# Working through a minibinder for an Alphaproteobacterial HisA-type isomerase

## The starting design and how it sat

The target was 1-(5-phosphoribosyl)-5-[(5-phosphoribosylamino)methylideneamino] imidazole-4-carboxamide isomerase from Alphaproteobacteria, an enzyme of histidine biosynthesis. The binder was a 76-residue minibinder: one long helix followed by a small sheet. Everything below, structures and outcomes alike, was computed; nothing was measured in an assay.

Target sequence: MILYPSIHLKDNKVARLTRAGDLQAADILHDDPAARAAAFAAQGFEWLHVVDLDGAFVGQPVNAQSITDILHNVKMPMQLSGGMRSMKHIEEWIEKGVARIVLTSAALQNPDLVREACRAFPGRIAVKIDSTAGYVTRTGWSNTTRMKALDLALQVEEAGVSTLIYADINNGGALSEINLEAIIDLAFALTMPVVASGGVHSMHDLEELKENARAGIAGLILGRALYDGILKAEEALKLAKAG

Starting binder sequence: SIDVKLYTVEEFSANFAEYWSELLSEDGFALTFADAKENDDGSVTYKFEWENKDHTVYVTVILYKDGTYTIIEEIR

Predicted structure:
């Protein structure tokens, strides 16, 4: 099982969320992104998950200097999310050395872009689905029909997407028997690998997820748990690689 | 600076929801309410709520015709 430490970029700095309910966490921006990436590489992580937060907001790349600095400072593959709304955005990042492009809201809103990207860059396109109780989380003020996360996952797999990133935020985002069953059922229904995002806040949670990795759970994205020291990188990596 | 493109109501709502969802994702917040209203001066007021088991995040955004905006946020 592959662990993906995350780097969230705001104003060309690492954004660190301190705790739930502290909305000023995004203003605590002291870490150099390239130095953070180098630290993760030195700890033995094999992949990075990078999010351009400002890019997500404006619908185009914003933290380009920080992303370029990461690409130059480490050799590990990285996947990039945020601010990609066109083939031009996708092509430019792949050309610069981004290993995988993660589409989020664009996958729901522009299925043609997803198909075109998969045709141009087979094996290089992932989709992230945020889910509430098995349904795609609402992304606007429209009272549209609720879409099942599985239906969107099957749709993007048909389009040629090679990796699904799945975030189930039931039970306050904490891992539960219900959340774990949902991930397993999703992985069983799909042929592409599934990477979990969130829900792991202890070594116990990581053990539970690892025990079910045989069901097609290929990896886990880790953020706050690593930054807050709730998970120790060495221990988490040993467990993820074990047996 | 980037010239802020004038978004449709749907585009702004989706971009803004993505930003906050990425920011709040590890804390289990789900979008539970979204609304938009055009004001008499041509600005649009958006209201969003994210909930987890303990808290609700309230965000109000006013997007002006020139592409500038004001954000008001509160946790309860």
């Amino acid at each position: 099982m592959i662990l993906y430490p995350s780097i969230h970029l705001k104003d060309n700095k690492v954004a660190r969320l301190t705790r739930a309910g502290d909305l000023q966490a995004a203003d605590i921006l002291h870490d150099d992104p390239a130095a953070r990436a180098a630290a993760f590489a030195a700890q033995g992580f094999e992949w990075l998950h990078v999010v351009d937060l400002d890019g997500a907001f404006v619908g185009q790349p914003v933290n380009a200097q920080s992303i370029t600095d990461i690409l130059h400072n480490v050799k590990m593959p990285m996947q990039l999310s945020g601010g990609m709304r066109s083939m031009k955005h996708i092509e430019e990042w792949i050309e610069k050395g981004v290993a995988r492009i993660v589409l989020t809201s664009a996958a729901l809103q522009n299925p043609d872009l997803v198909r075109e990207a998969c045709r141009a860059f087979p094996g290089r396109i992932a989709v992230k689905i945020d889910s509430t109780a098995g349904y795609v989380t609402r992304t606007g003020w429209s009272n549209t029909t609720r879409m099942k996360a599985l239906d969107l996952a099957l749709q993007v797999e048909e389009a040629g997407v090679s990796t699904l990133i799945y975030a189930d935020i039931n039970n306050g985002g904490a891992l539960s028997e219900i959340n774990l069953e949902a991930i397993i059922d999703l992985a069983f229904a799909l042929t592409m690998p599934v990477v979990a995002s969130g829900g792991v806040h202890s070594m116990h949670d990581l053990e539970e997820l690892k025990e079910n990795a045989r069901a097609g759970i290929a990896g886990l994205i880790l953020g706050r748990a690593l930054y807050d020291g709730i998970l120790k990188a060495e221990e988490a990596l040993k467990l993820a690689k074990a047996g | 600076s980037i010239d802020v493109k004038l978004y449709t109501v749907e585009e702004f709502s989706a971009n803004f929801a993505e930003y906050w969802s990425e920011l709040l994702s590890e804390d289990g917040f789900a979008l539970t309410f979204a609304d938009a209203k055009e004001n008499d001066d041509g600005s649009v007021t958006y209201k969003f709520e994210w909930e987890n088991k303990d808290h609700t995040v309230y965000v109000t955004v006013i997007l002006y015709k020139d592409g500038t905006y004001t954000i008001i946020e509160e946790i309860r």

In the starting model, the binder's helix did most of the work. Phe12, Phe16 and Tyr19 gathered around the target's Phe57, with Tyr69 from the last strand joining them. Further along, binder Glu18 paired with target Arg85, and binder Glu22 with target Lys128. Where the helix ended, binder Asp27 formed a salt bridge with target Arg224. At the edges, Val9, Ser13, Ala34 and Ala36 lay against target Trp141, while Val57 and Ile75 covered target Leu23.

Each candidate below was built on the best design so far and compared with it.

## The first strand and the loop before it

The first candidate paired F29Y with A30M. Together they were predicted to make binding no different, so the starting design stayed the best design so far. Binder Ala30 had rested on target Ile169; Met30 lay against Thr132 and Asn171 instead. Tyr29 brushed Gly21, where Phe29 had lightly met Ala20 and Ile169. Binder Leu31 also let go of target Arg138. My reading is that contacts were exchanged here rather than added.

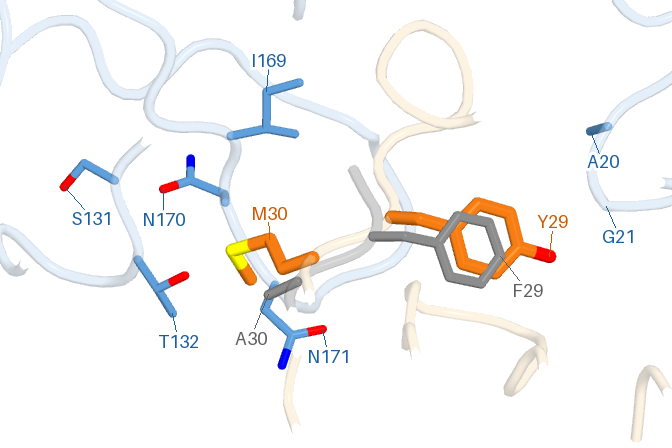
Close-up of F29Y and A30M near target Ala20, Gly21, Thr132, Ile169 and Asn171, with old side chains gray, new ones orange and target residues blue. Only one of the repeated predictions is pictured each time, with dashes for its possible hydrogen bonds; the discussion ignores those that don't recur across predictions.

## The charged and aromatic faces of the helix

Next came a single replacement, E18R. The variant, modelled in complex with the target, was seemingly a weaker binder, and it was not kept. Glu18 had sat against target Ala56, hydrogen-bonded to Ser105 and formed a salt bridge with Arg85. With Arg18, the model no longer placed the complex reliably, so there are no new contacts to read. The likely reason is charge: an arginine facing target Arg85 swaps attraction for repulsion.

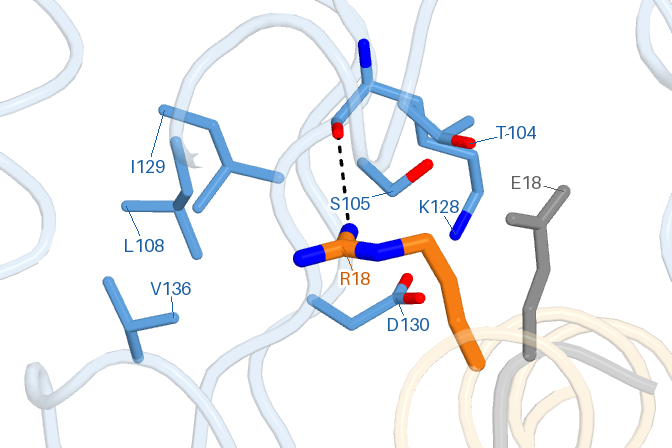
Close-up of E18R near target Thr104, Ser105 and Lys128.

A14R and Y69F were then tried together. Quick pass on the pair: predicted to be binding-neutral, so neither was carried forward. Ala14 had only grazed target Gln109 and Thr139, whereas Arg14 lay properly against Gln109. Phe69 kept Tyr69's place on target Phe57, which suggests the ring matters more there than the hydroxyl. Elsewhere, binder Glu26 lost its contacts with target Gly223 and Arg224 and gained a hydrogen bond to Ser6, which may have offset the gain at position 14.

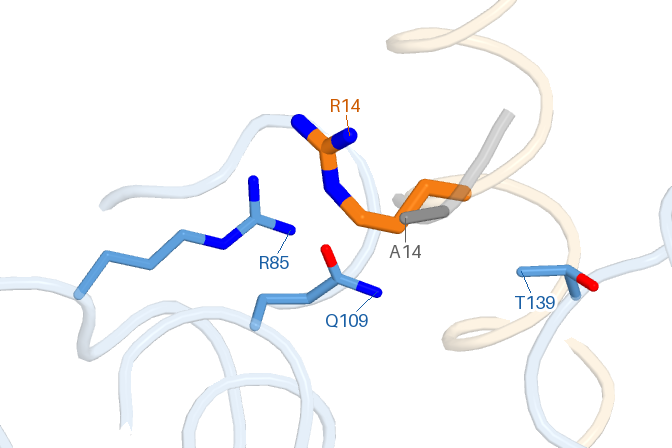
Close-up of A14R near target Arg85, Gln109 and Thr139.

The following candidate carried F16D and E22Q. The pair was predicted to make binding weaker, and the best design so far was unchanged. Phe16 had rested on target Phe57, and Glu22 had covered Val51 while pairing with Lys128. The model lost a dependable placement, so the two effects can't be separated here. A charged aspartate is a poor substitute for an aromatic ring against phenylalanine, which makes F16D a reasonable suspect but not a proven one.

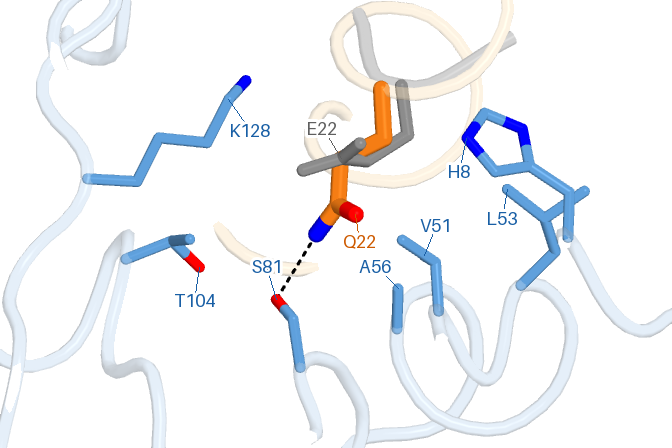
Close-up of E22Q near target Val51, Leu53 and Lys128.

## The last strand and the turn after the helix

I75R went in alone. Modelled in complex with the target, the variant was seemingly no different as a binder, and it was set aside. Ile75 had covered target Gly21 and Leu23; Arg75 kept Gly21 but gave up Leu23. Binder Asp27 meanwhile settled against target Arg19. The loss of greasy contact was perhaps balanced by that new one.

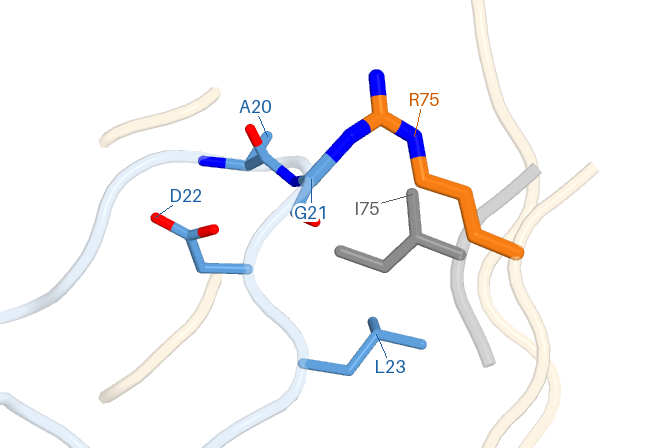
Close-up of I75R near target Ala20, Gly21, Asp22 and Leu23.

D27E was also tested by itself. Quick pass on D27E: predicted to be binding-neutral, so Asp27 stayed. Glu27 kept the salt bridge with target Arg224 and added some packing against the same residue. Both side chains carry a negative charge, which probably explains why the swap changed so little.

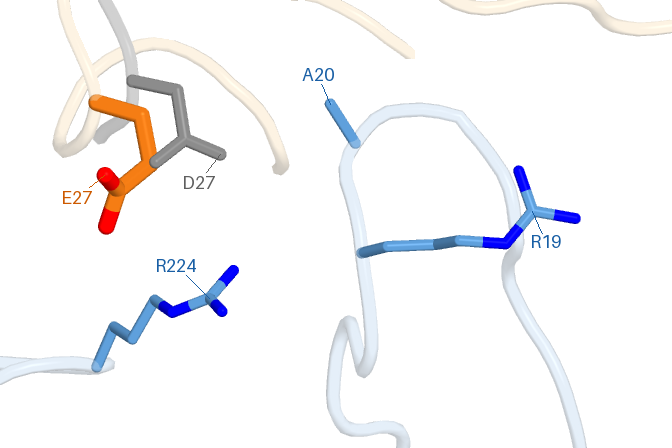
Close-up of D27E near target Arg19, Ala20 and Arg224.

## The helix's second half, revisited

E22Q returned, this time alongside D27T. The pair was predicted to make binding no different, and the best design so far still stood. Gln22 lost the salt bridge with target Lys128 but lay against Val51 and Leu53. Thr27 lost the one with Arg224 and rested on Ala20. Binder Glu26 and Lys53 also picked up Gly198 and Gly172 on the target. Apparently two salt bridges could go if packing made up for them. This also means E22Q is not harmful in every setting, which shifts more suspicion onto F16D in the earlier pair.

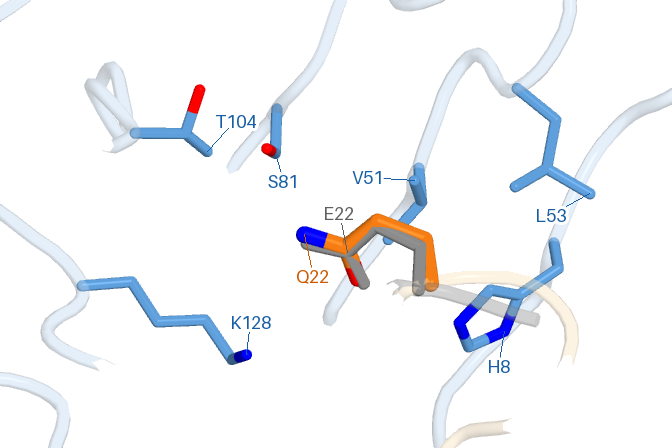
Close-up of E22Q near target Val51, Leu53 and Lys128.

E18A and L23T were combined next. Modelled in complex with the target, this variant was seemingly a weaker binder, and it was dropped. Ala18 could offer neither the salt bridge to target Arg85 nor the hydrogen bond to Ser105. Thr23 replaced a leucine that had covered target Leu17 with a smaller, more polar side chain. Either loss could plausibly hurt, but no reliable placement came back and the pair doesn't say which mattered.

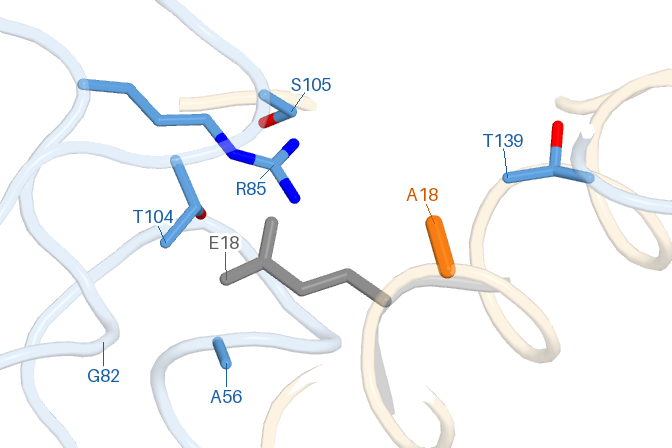
Close-up of E18A near target Ala56, Arg85, Thr104 and Ser105.

Another pair followed: S21Y and D27W. Quick pass on the two: predicted to hurt binding, so both were left behind. Ser21 had only skimmed target Asp130, and Asp27 had held Arg224. Both replacements are large aromatics, and tryptophan can't supply the negative charge that paired with Arg224. Crowding is a fair guess, but the model gave no trustworthy pose to check it against.

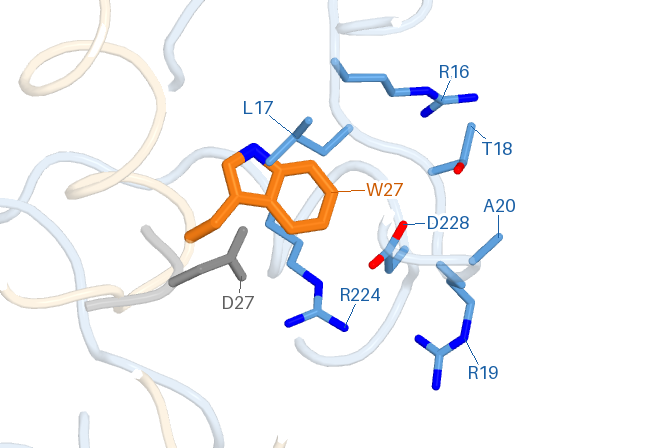
Close-up of D27W near target Leu17, Arg19, Ala20 and Arg224.

## The N-terminal loop, the third strand and the helix ends

Y7L and V57I were introduced together. The pair was predicted to make binding stronger, by a plain margin, and it became the best design so far. Tyr7 had made no steady contact with the target; Leu7 lightly touched Phe57 and Val58. Ile57 stayed on target Leu23, as Val57 had. Binder Asp27 also gained packing on target Arg19 and a hydrogen bond from its side chain to the backbone of Ala20. Slightly more greasy surface may have helped, though credit can't be divided between the two.

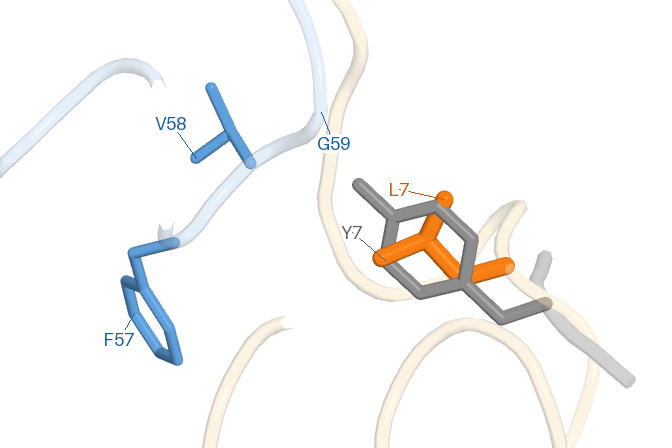
Close-up of Y7L near target Phe57, Val58 and Gly59.

L23I was then made on that design. The variant, modelled in complex with the target, was seemingly a stronger binder, again plainly so, and it was carried forward. Both side chains made only light contacts: Leu23 with target Leu17, Ala26 and Leu53, Ile23 with Leu17, Thr18 and Ala25. Binder Glu22 gained contact with His8, and Lys53 with Gly172. Since leucine and isoleucine are the same size and equally greasy, the difference probably lies in shape.

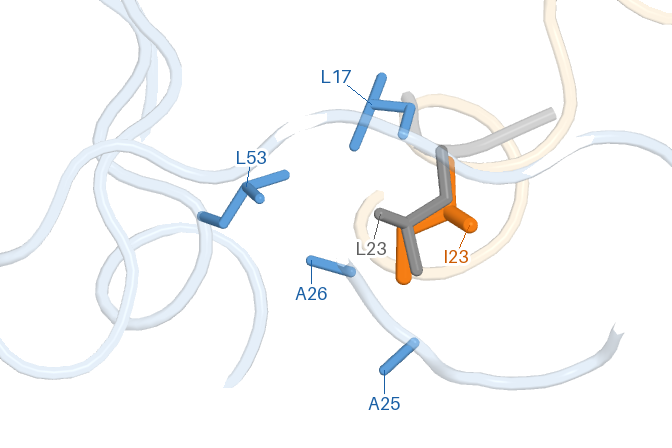
Close-up of L23I near target Leu17, Ala25, Ala26 and Leu53.

L7Y, which restored the original tyrosine, came with V9T. Quick pass on the pair: predicted to help binding, and by a large margin, so it became the best design so far. Tyr7 now hydrogen-bonded through its side chain to the backbone of target Gly59 and lay against Gly59 and Arg85. Thr9 gave up Val9's contact with Trp141. Binder Ala14, Ala17 and Glu18 gained packing on Gln109, Thr139 and Thr104, while Val4, Phe12 and Asn15 lost contacts around Phe57 and Val58. Tyrosine can both stack and hydrogen-bond, which leucine can't, but V9T may have contributed too.

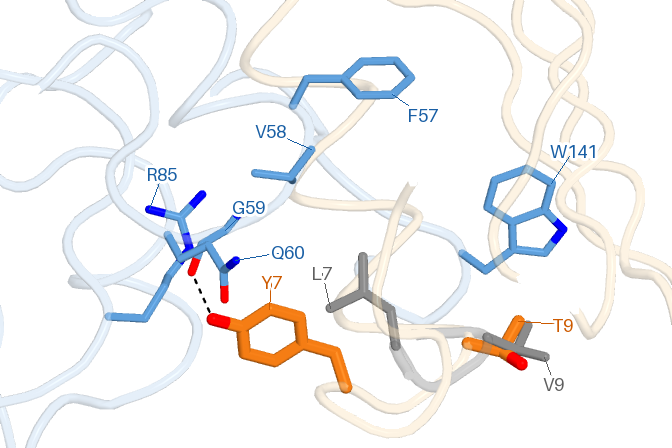
Close-up of L7Y and V9T near target Gly59, Arg85 and Trp141.

## The helix's Ser21 and the sheet behind it

S21K and T70E were tried as a pair. They were predicted to make binding much weaker, and neither was kept. Ser21 had barely met target Asp130, and Thr70 had no steady contact. A lysine near an aspartate should be agreeable on charge alone, so the contacts don't explain the drop, and no reliable placement was returned.

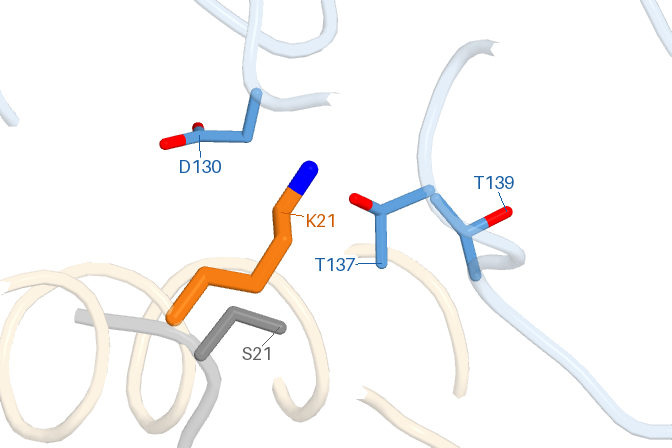
Close-up of S21K near target Asp130, Thr137 and Thr139.

V61I and T68S came next. Modelled in complex with the target, the variant was seemingly a far weaker binder, and it was rejected. Val61 had lightly touched target Phe57; Ile61 made no steady contact. Thr68 touched nothing steadily before or after the change to serine. Binder Ile2 left Phe57, and Tyr7 moved its hydrogen bond from the backbone of Gly59 to that of Val58. The extra bulk of isoleucine may have disturbed the fit.

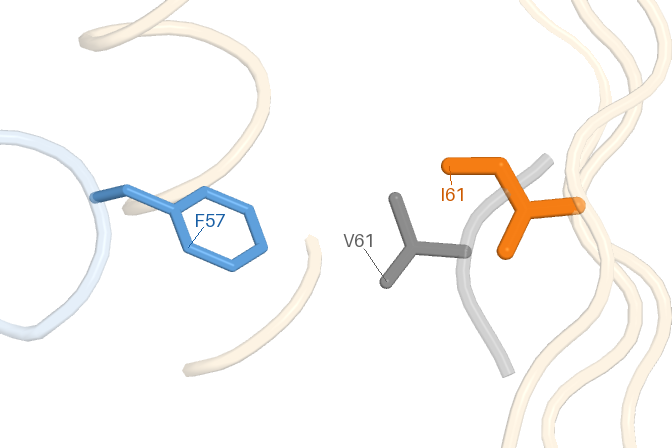
Close-up of V61I near target Phe57.

V61I was finally run alone. Quick pass on V61I: predicted to hurt binding badly, so Val61 stayed. This isolated the replacement and showed it was enough to cause a large drop without T68S. The whole pose shifted, and Tyr7 again traded Gly59 for Val58, also losing Arg85. New contacts from binder Trp20 and Ile23 to target Leu23 and Leu17 evidently didn't compensate.

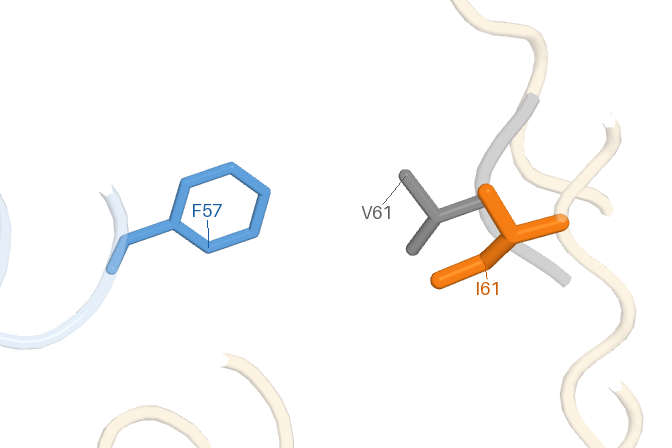
Close-up of V61I near target Phe57.

The overall best was therefore the design with L7Y and V9T. Against the start it carried V9T, L23I and V57I, with Tyr7 back in place, and it was predicted to bind far more strongly.

Final binder sequence: SIDVKLYTTEEFSANFAEYWSEILSEDGFALTFADAKENDDGSVTYKFEWENKDHTIYVTVILYKDGTYTIIEEIR

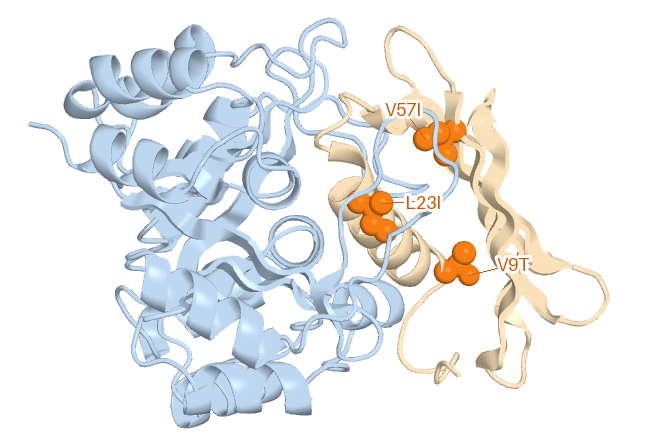
The whole final complex, with the target pale blue, the binder pale orange and the side chains that differ from the start shown as orange spheres.

## What this target wants from a binder

The predictions favor a helix with an aromatic side facing target Phe57. Phe16 and Tyr19 supply it, and position 69 accepted either tyrosine or phenylalanine. Putting a charge at position 16 looks risky, though that was only seen alongside E22Q.

They also favor a negative charge at position 18, facing target Arg85 and Ser105. Arginine there was unfavorable on its own, and alanine was unfavorable in a pair. Positions 22 and 27 look more forgiving: glutamine at 22 and threonine at 27 were tolerated together, as was glutamate at 27. Tryptophan at 27 is best avoided, with the caveat that it arrived with S21Y.

At position 23, isoleucine is the predicted choice over leucine, while threonine appeared only in a losing pair. Tyrosine at position 7 suits Gly59 and Arg85 in the final setting, yet it made no steady contact in the starting design, so its value seems to depend on its surroundings.

Finally, leave Val61 alone, since one small enlargement there was predicted to be very costly. Be wary of replacing Ser21 as well: both larger side chains tried there were in pairs that fared badly.